# A nanobody against a bacterial nucleotidyltransferase domain

The target is a bacterial nucleotidyltransferase domain-containing protein, and the sequence shown may be just one domain of it. The site spans two helices and their neighboring loops, and it mixes hydrophobic and charged side chains.

Target sequence: MSAVSTTQLASRPAEVVREVARLAKEIFGQDVEVLWFGSWPRERARPHSDLDVAISAGRPIPPDKMGLLRDAVGEVPTLYEVDLVDLHAVGDRLKTEILRHGVRL

Starting binder, a 114-residue nanobody: QVQLVESGGGLVQVGGSLRLSCVVSGSLSKIKIMGWYRQAPGKRREMVADIISNGYTDYAGSVKGRFTISRDNAKKTSYLQMNNVKPEDTGVYYCRLYSGTAYWGQGTQVTVSS

This is the structural model for those sequences.
């Protein structure tokens, strides 16, 4: 049981990012958009690649408000590192990449 | 049961002021965000203002400089001071809070007349 229990502490990537999206909409409201981007949606991920999630509120989110989401995400039981970005606070090149290849959650 | 009750809505003239209140009742863990949303007829509900437990605020661009949100943690109450109101501020205003789960009030109507 201990080996199976240790393995079962890891969450599936899609389940983790869907929970992150739920938290974002609970914290920021249902009118935000959440996008999964990076290597996982492009099927280029290694087994422990970070989970990249972007939040779009239509404007930059104040850092202290974004901090509430980071704290809530830190409580999600997963071994994946979740990288959160504000879509409206990143440079134009990354924003274009996220909008082109991201998966809406 | 957690309940959010808005008050202070009504008719207000363009350029006027109105103060909305939201009282939270019931047993609740720490309230991390208190806020106000609004919905005009035929439009999506939109964020107006949020205030975080540490006092920082976030405003929609359309209301920044005209509206002020505040909270009284002891009374579990948030306030939205609406100054220099415009016709586009007309709508139903909903109190909202986040404490690990989001809760919503029933809404209060604000109508801006010329």
């Amino acid at each position: 049981m201990s080996a199976v229990s240790t393995t079962q502490l890891a969450s599936r990537p899609a389940e983790v990012v869907r929970e992150v999206a739920r938290l974002a909409k609970e914290i920021f409201g249902q009118d935000v958009e959440v996008l999964w981007f990076g290597s996982w949606p492009r099927e280029r991920a290694r087994p422990h690649s970070d989970l990249d999630v972007a939040i779009s509120a239509g404007r930059p989110i104040p850092p202290d408000k974004m901090g509430l989401l980071r704290d809530a995400v830190g409580e999600v039981p997963t071994l994946y590192e979740v990288d959160l970005v504000d879509l409206h606070a990143v440079g134009d090149r990354l924003k274009t990449e996220i909008l082109r290849h991201g998966v809406r959650l | 049961q957690v309940q959010l009750v808005e008050s202070g809505g009504g008719l207000v003239q363009v350029g006027g002021s109105l103060r909305l209140s939201c009282v939270v009742s019931g047993s609740l863990s720490k309230i991390k965000i208190m806020g106000w949303y609004r919905q005009a007829p035929g439009k999506r509900r939109e964020m107006v203002a949020d205030i975080i437990s540490n006092g920082y605020t976030d405003y929609a661009g359309s209301v920044k400089g005209r509206f002020t949100i505040s909270r009284d943690n002891a009374k579990k109450t948030s306030y939205l001071q609406m100054n220099n109101v415009k016709p586009e501020d007309t709508g139903v205003y909903y109190c909202r809070l986040y404490s690990g789960t989001a809760y919503w009030g029933q809404g209060t109507q604000v109508t801006v007349s010329s």

All structures and binding effects here are computed; none come from measurements. Numbering runs sequentially along each chain, with no antibody scheme applied. Every substitution is in the binder, and each mutant is compared with the baseline, the best design up to that point.

## CDR3 and CDR2 against the two helices

Is binding predicted to be tighter or looser after Y98R? Much looser. The binder's Y98, in CDR3, rests against target E26 and I27, whereas the mutant has no reliable modelled pose. Arginine could in principle pair with the glutamate, but this spot appears to need a flat, largely nonpolar ring.

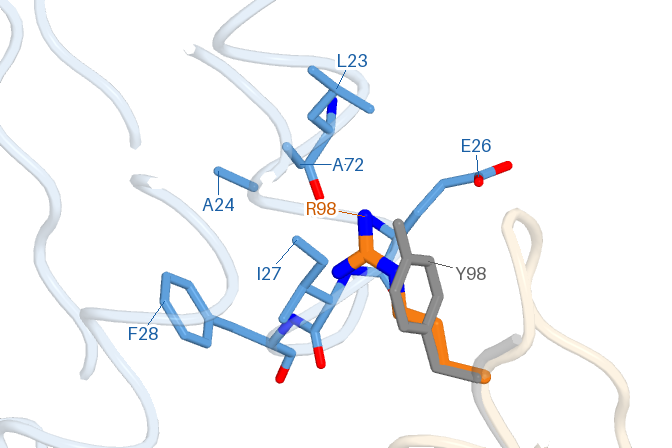
Y98R is overlaid on the baseline's pose near target E26, I27 and F28, with the old side chain gray, the new one orange and target residues blue. The close-ups each come from a single predicted structure, whose polar contacts are dashed; the description keeps to bonds found in a majority of the models.

How does I52L change predicted affinity? It probably raises it, and this mutant becomes the baseline. Both side chains at this CDR2 position touch target D64, K65 and L68, so the contacts alone do not explain the gain. Leucine branches farther from the backbone and may fit the same space more comfortably.

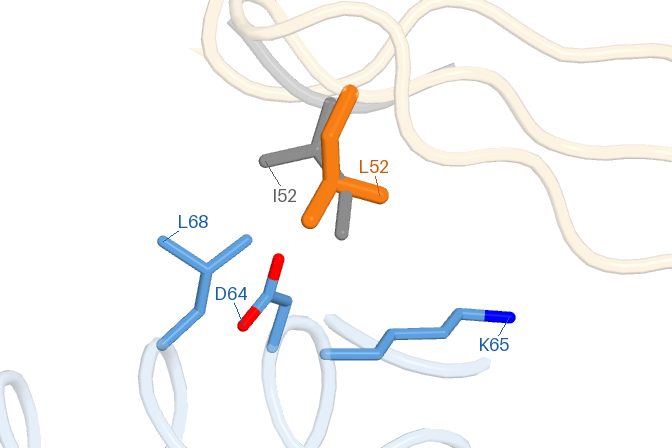
I52L is shown with target D64, K65 and L68.

If D50I/L52V/Y98R were the only difference from the baseline, would predicted binding stay the same? No, it would fall sharply, with no dependable pose. The mutant removes the salt bridge from binder D50 to target K65, shortens the leucine at 52 and replaces the ring at 98. Y98R was already damaging alone, so the cost of the other two is unknown.

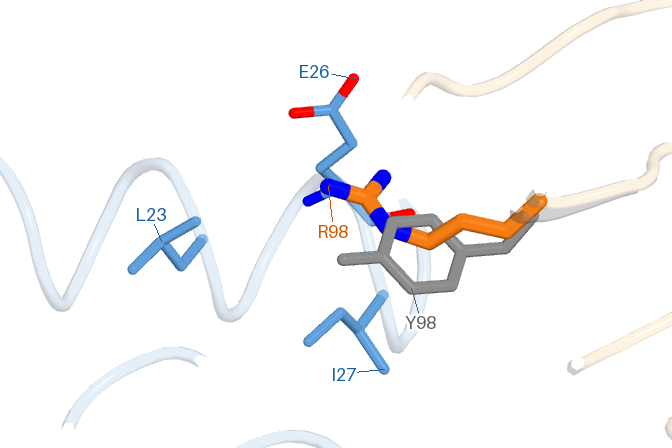
Y98R from this mutant is overlaid on the baseline's pose beside target L23, E26 and I27.

Is R96Y predicted to enhance affinity, reduce it or be neutral? It reduces it greatly, and the binder's placement becomes uncertain. R96 in CDR3 hydrogen-bonds to the backbone of target E26 and I27, at the end of a helix. Arginine's several donors suit the carbonyls typically exposed there, and a tyrosine hydroxyl is probably a poor replacement.

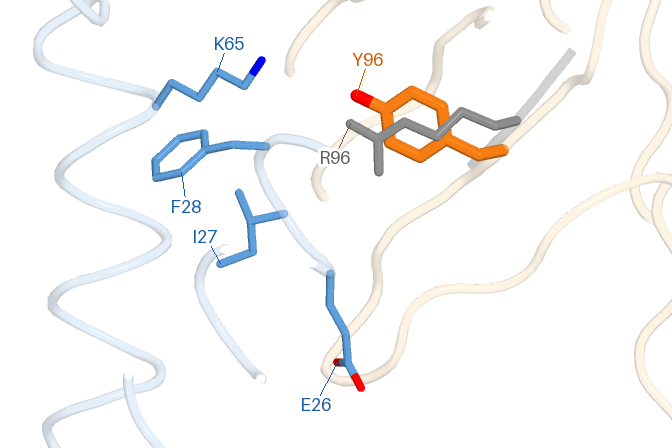
R96Y is shown with target E26, I27, F28 and K65.

Does the model expect tighter or looser binding after N54E? Looser. N54 in CDR2 hydrogen-bonds to target D64, while glutamate finds no lasting partner. It cannot donate that bond and may be repelled by the aspartate. The backbone hydrogen bond from binder A102 to target E26 also disappears.

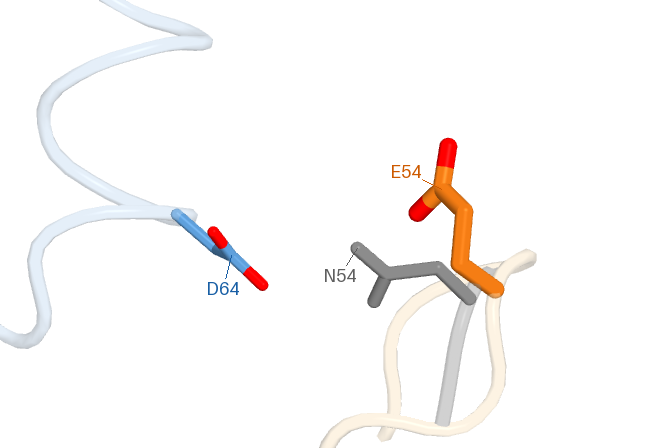
N54E is shown with target D64.

What does Y59K do to computed affinity? Probably very little, so the baseline stands. The binder's Y59, in CDR2, has a backbone hydrogen bond with target R59, which the lysine only grazes. Neither that bond nor the ring seems essential.

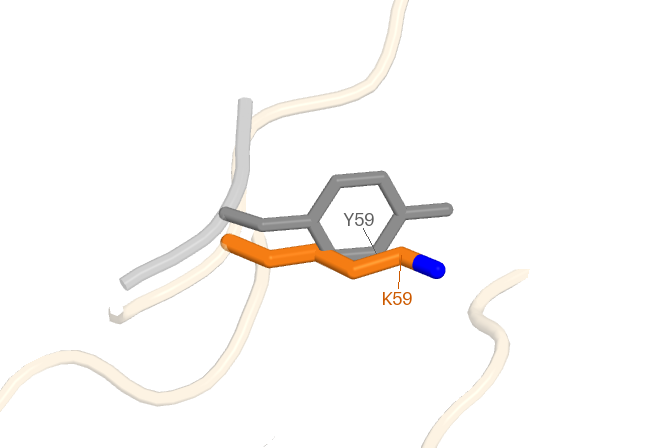
Y59K is shown with no target residue close enough to draw.

## Around target L68 and E26

With I33L as the only change, would modelled binding remain the same? No, it would increase, and this mutant becomes the baseline. In CDR1, both isoleucine and leucine lie against target L68. With the partner unchanged, the gain may reflect a better match of shape between the hydrophobic side chains.

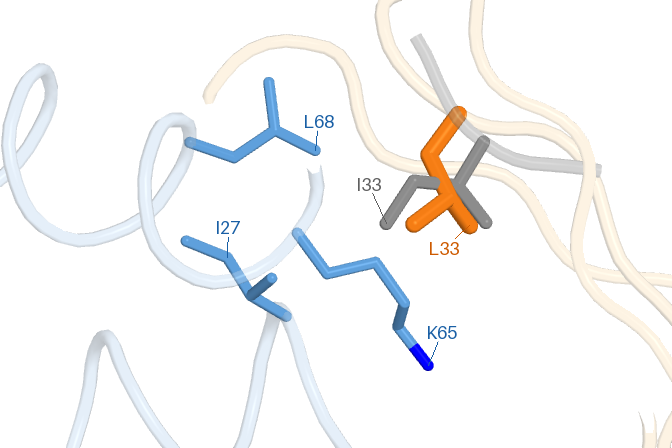
I33L is shown with target I27, K65 and L68.

Does K32R count as enhancing, reducing or neutral for predicted affinity? Neutral, and it is not kept. The CDR1 arginine retains lysine's contact with target L68 and adds a salt bridge to target D71. Meanwhile, binder Y98 gains contact with that leucine and binder L52 loses it. An exposed salt bridge may add little, since water already satisfies both charges.

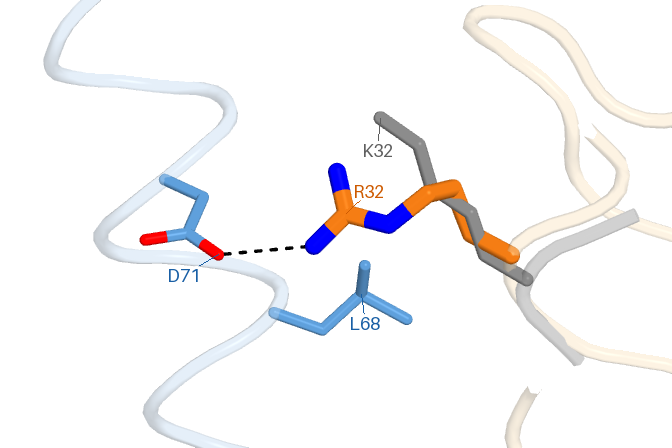
K32R is shown with target L68 and D71.

Should T101F make modelled binding tighter or looser? Neither, really, so threonine stays. T101 in CDR3 only brushes target E26, and phenylalanine makes similarly glancing contact with target R22 and E26. The ring apparently finds nowhere to bury itself on this polar edge.

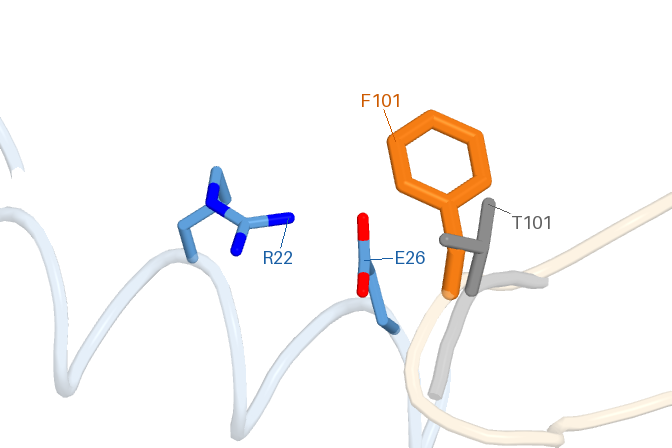
T101F is shown with target R22 and E26.

## The face around target D64 and K65

How does L52D affect predicted affinity? It probably lowers it. The binder's leucine fits against target D64, K65 and L68, whereas aspartate gives up that packing and puts a negative charge near D64. Binder N54 also loses its hydrogen bond to that target residue, and binder A102 its packing against target E26. Lost nonpolar surface and repulsion may both contribute.

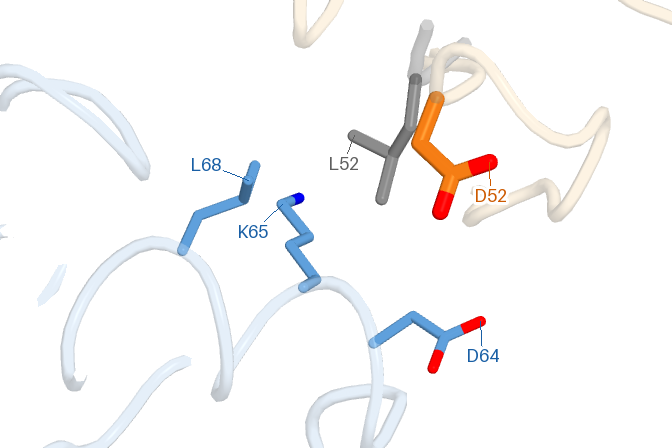
L52D is shown with target D64, K65 and L68.

If L52A were the sole difference, would computed binding hold? No, it would drop steeply. Alanine keeps none of leucine's steady target contacts. A new hydrogen bond from binder T101 to target E26 does not compensate, nor does relief of the like-charge approach between binder R96 and target K65. Since alanine fares worse than aspartate, filling this space seems to matter, beyond simply being nonpolar.

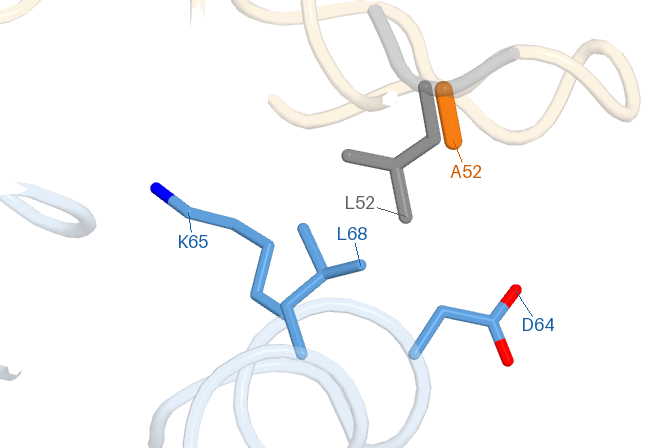
L52A is shown with target D64, K65 and L68.

Is D58V expected to be affinity-enhancing, affinity-reducing or neutral? Strongly affinity-reducing, with no trustworthy pose. D58 in CDR2 forms salt bridges with target R59 and K65 and lies against target P62 and K65. Valine cannot balance those positive charges, which suggests that the carboxylate is an anchor.

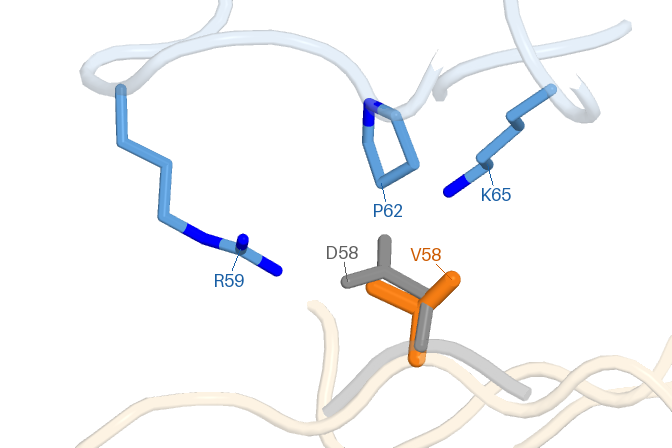
D58V is shown with target R59, P62 and K65.

Is predicted binding tighter or looser after S53D/Y56F/Y98F? Tighter, and all three substitutions enter the baseline. Binder position 53 has no persistent target contact before or after. F56 in CDR2 keeps tyrosine's contacts with target P62 and D64 and adds K65. F98 keeps target E26 and I27 and now also meets L23, L68 and A72.

Elsewhere, binder T101 gains a hydrogen bond to target E26, while binder L52 loses touch with target L68 and binder D58 with target P62. Dropping the hydroxyls may let the rings settle closer to nonpolar surface, but no substitution here can be credited separately.

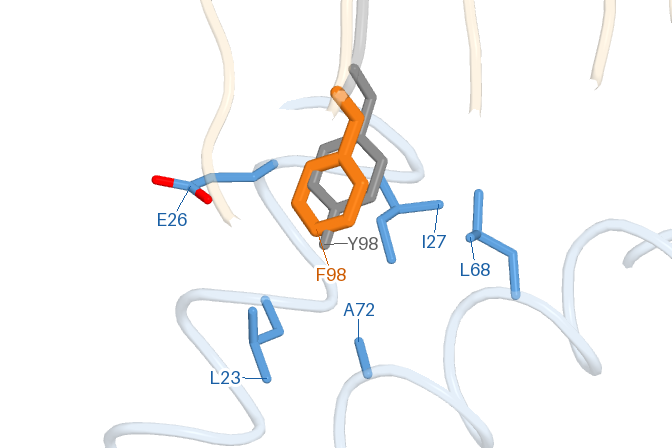
Y98F from this mutant is shown with target L23, E26, I27, L68 and A72.

## Across the three CDRs

How does L28I change modelled affinity? It probably leaves it unchanged, and it is not adopted. Neither side chain at this CDR1 position stays in contact with the target, which likely explains the indifference.

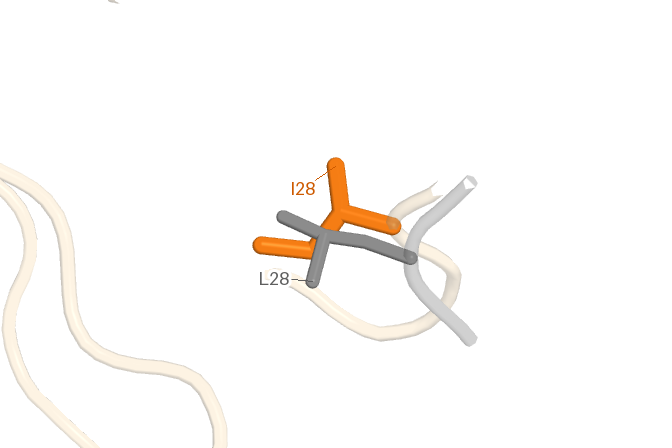
L28I is shown with no target residue near enough to draw.

Would predicted binding remain the same with D50T/L52G/D58S? No, it would decrease greatly, and the pose becomes unreliable. The mutant removes both binder carboxylates that pair with target K65, including the one shared with target R59. It also removes the leucine that touches target D64 and K65. Single substitutions at 52 and 58 were already costly, but D50's share remains unresolved.

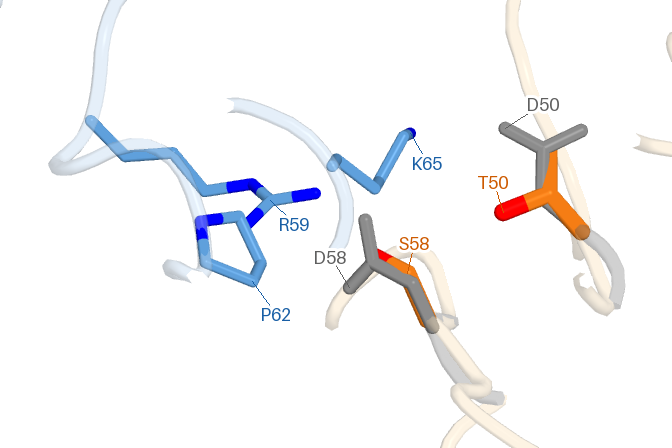
D58S and D50T are overlaid on the baseline's pose beside target R59, P62 and K65.

In the model, does L33V enhance affinity, reduce it or leave it alone? It reduces it substantially. Valine still touches target L68, but binder F56 loses contact with target K65 and binder F98 with target L23. Binder R96 also no longer sits close to target K65. Leucine outperforms both isoleucine and valine here, suggesting that its reach and branching help seat the wider interface.

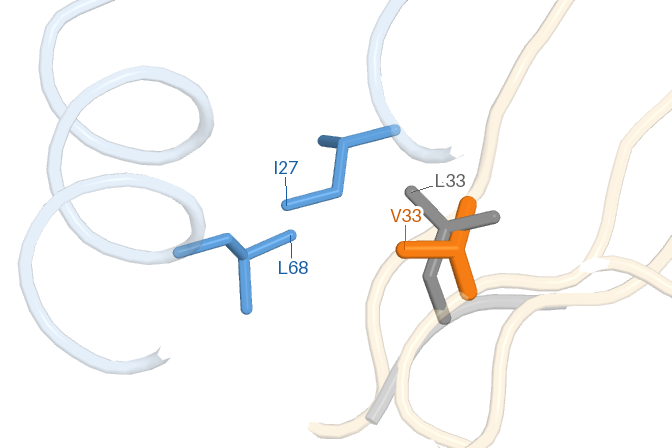
L33V is shown with target I27 and L68.

Is binding expected to be tighter or looser after L33G/F56L/A102G? Far looser, with no well-defined pose. In the baseline, binder L33 meets target L68, and binder F56 covers target P62, D64 and K65. A102 in CDR3 touches target E26 and bonds to it through the backbone. All three side chains shrink, and the glycines may add flexibility. The loss at 33 is a plausible cause given L33V, but it is not isolated.

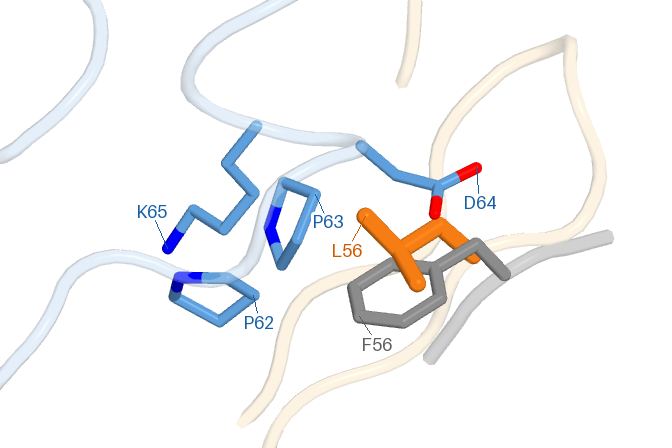
F56L from this mutant is overlaid on the baseline's pose beside target P62, P63, D64 and K65.

What happens to predicted affinity with N54G/D58S/T101S? It probably falls a long way, and the model cannot place the binder with confidence. Glycine lacks the amide that bonds to target D64, and serine at 58 lacks the charge that pairs with target R59 and K65. Serine at 101 keeps a hydroxyl like the one that bonds to target E26. The result fits the earlier losses at 54 and 58, though their shares cannot be separated.

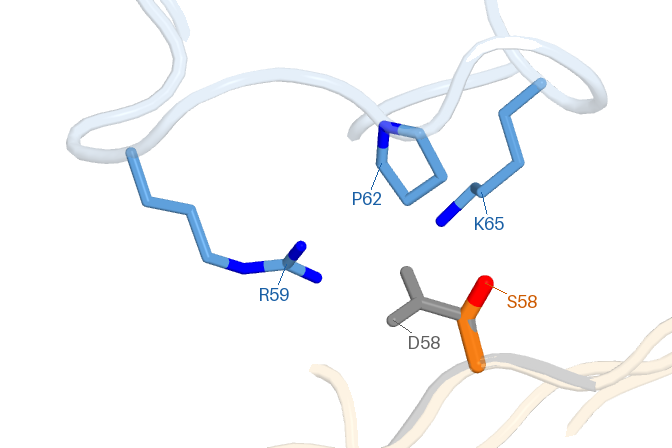
D58S from this mutant is overlaid on the baseline's pose beside target R59, P62 and K65.

If S29G were the only difference, would computed binding remain the same? Yes, roughly, and the baseline is retained. This CDR1 position makes no sustained target contact as either serine or glycine.

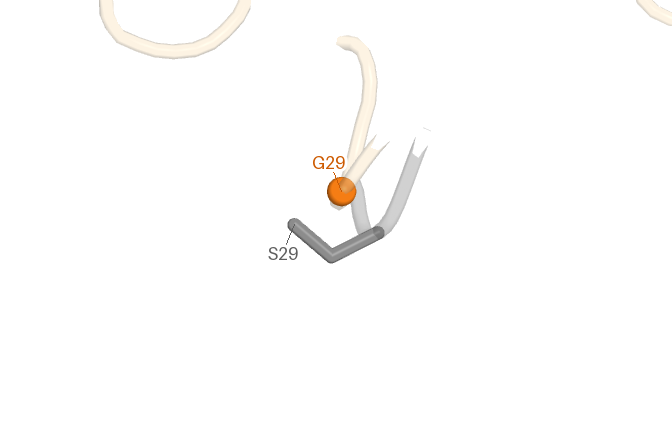
S29G is shown with no target residue close enough to draw.

## The interface as a whole

The best design carries I33L/I52L/S53D/Y56F/Y98F. It is predicted to bind far better than the starting nanobody, and its interface is modelled with confidence.

Final sequence: QVQLVESGGGLVQVGGSLRLSCVVSGSLSKIKLMGWYRQAPGKRREMVADILDNGFTDYAGSVKGRFTISRDNAKKTSYLQMNNVKPEDTGVYYCRLFSGTAYWGQGTQVTVSS

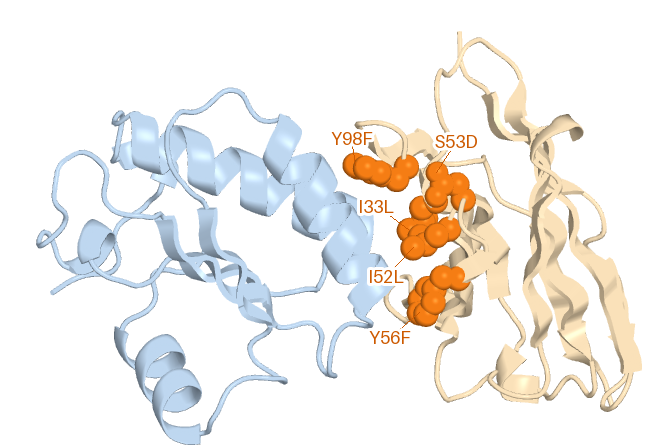
The final complex shows the target in pale blue, the binder in pale orange and the side chains that differ from the start as orange spheres.

The predictions favor well-fitted hydrophobic side chains on the two helices. These are leucine at binder position 33 against target L68, leucine at 52 against target D64 and K65, and an aromatic ring at 98 among target L23, I27, L68 and A72. Phenylalanine at 56 and 98 belongs to the best combination, though neither is tested alone.

They also favor specific polar partners: binder D58 for target R59 and K65, binder R96 for the backbone of target E26 and I27, and a hydrogen-bond donor such as binder N54 for target D64. Binder D50 pairs with target K65 and framework Y37 bonds to the backbone of target F28, but their individual value is untested.

Binder positions 28, 29, 32, 59 and 101 tolerate the single substitutions tried, with no predicted gain. The predictions argue against shrinking 33 or 52, placing acids at 52 or 54 beside target D64, removing the charge at 58 or 96, and putting arginine at 98.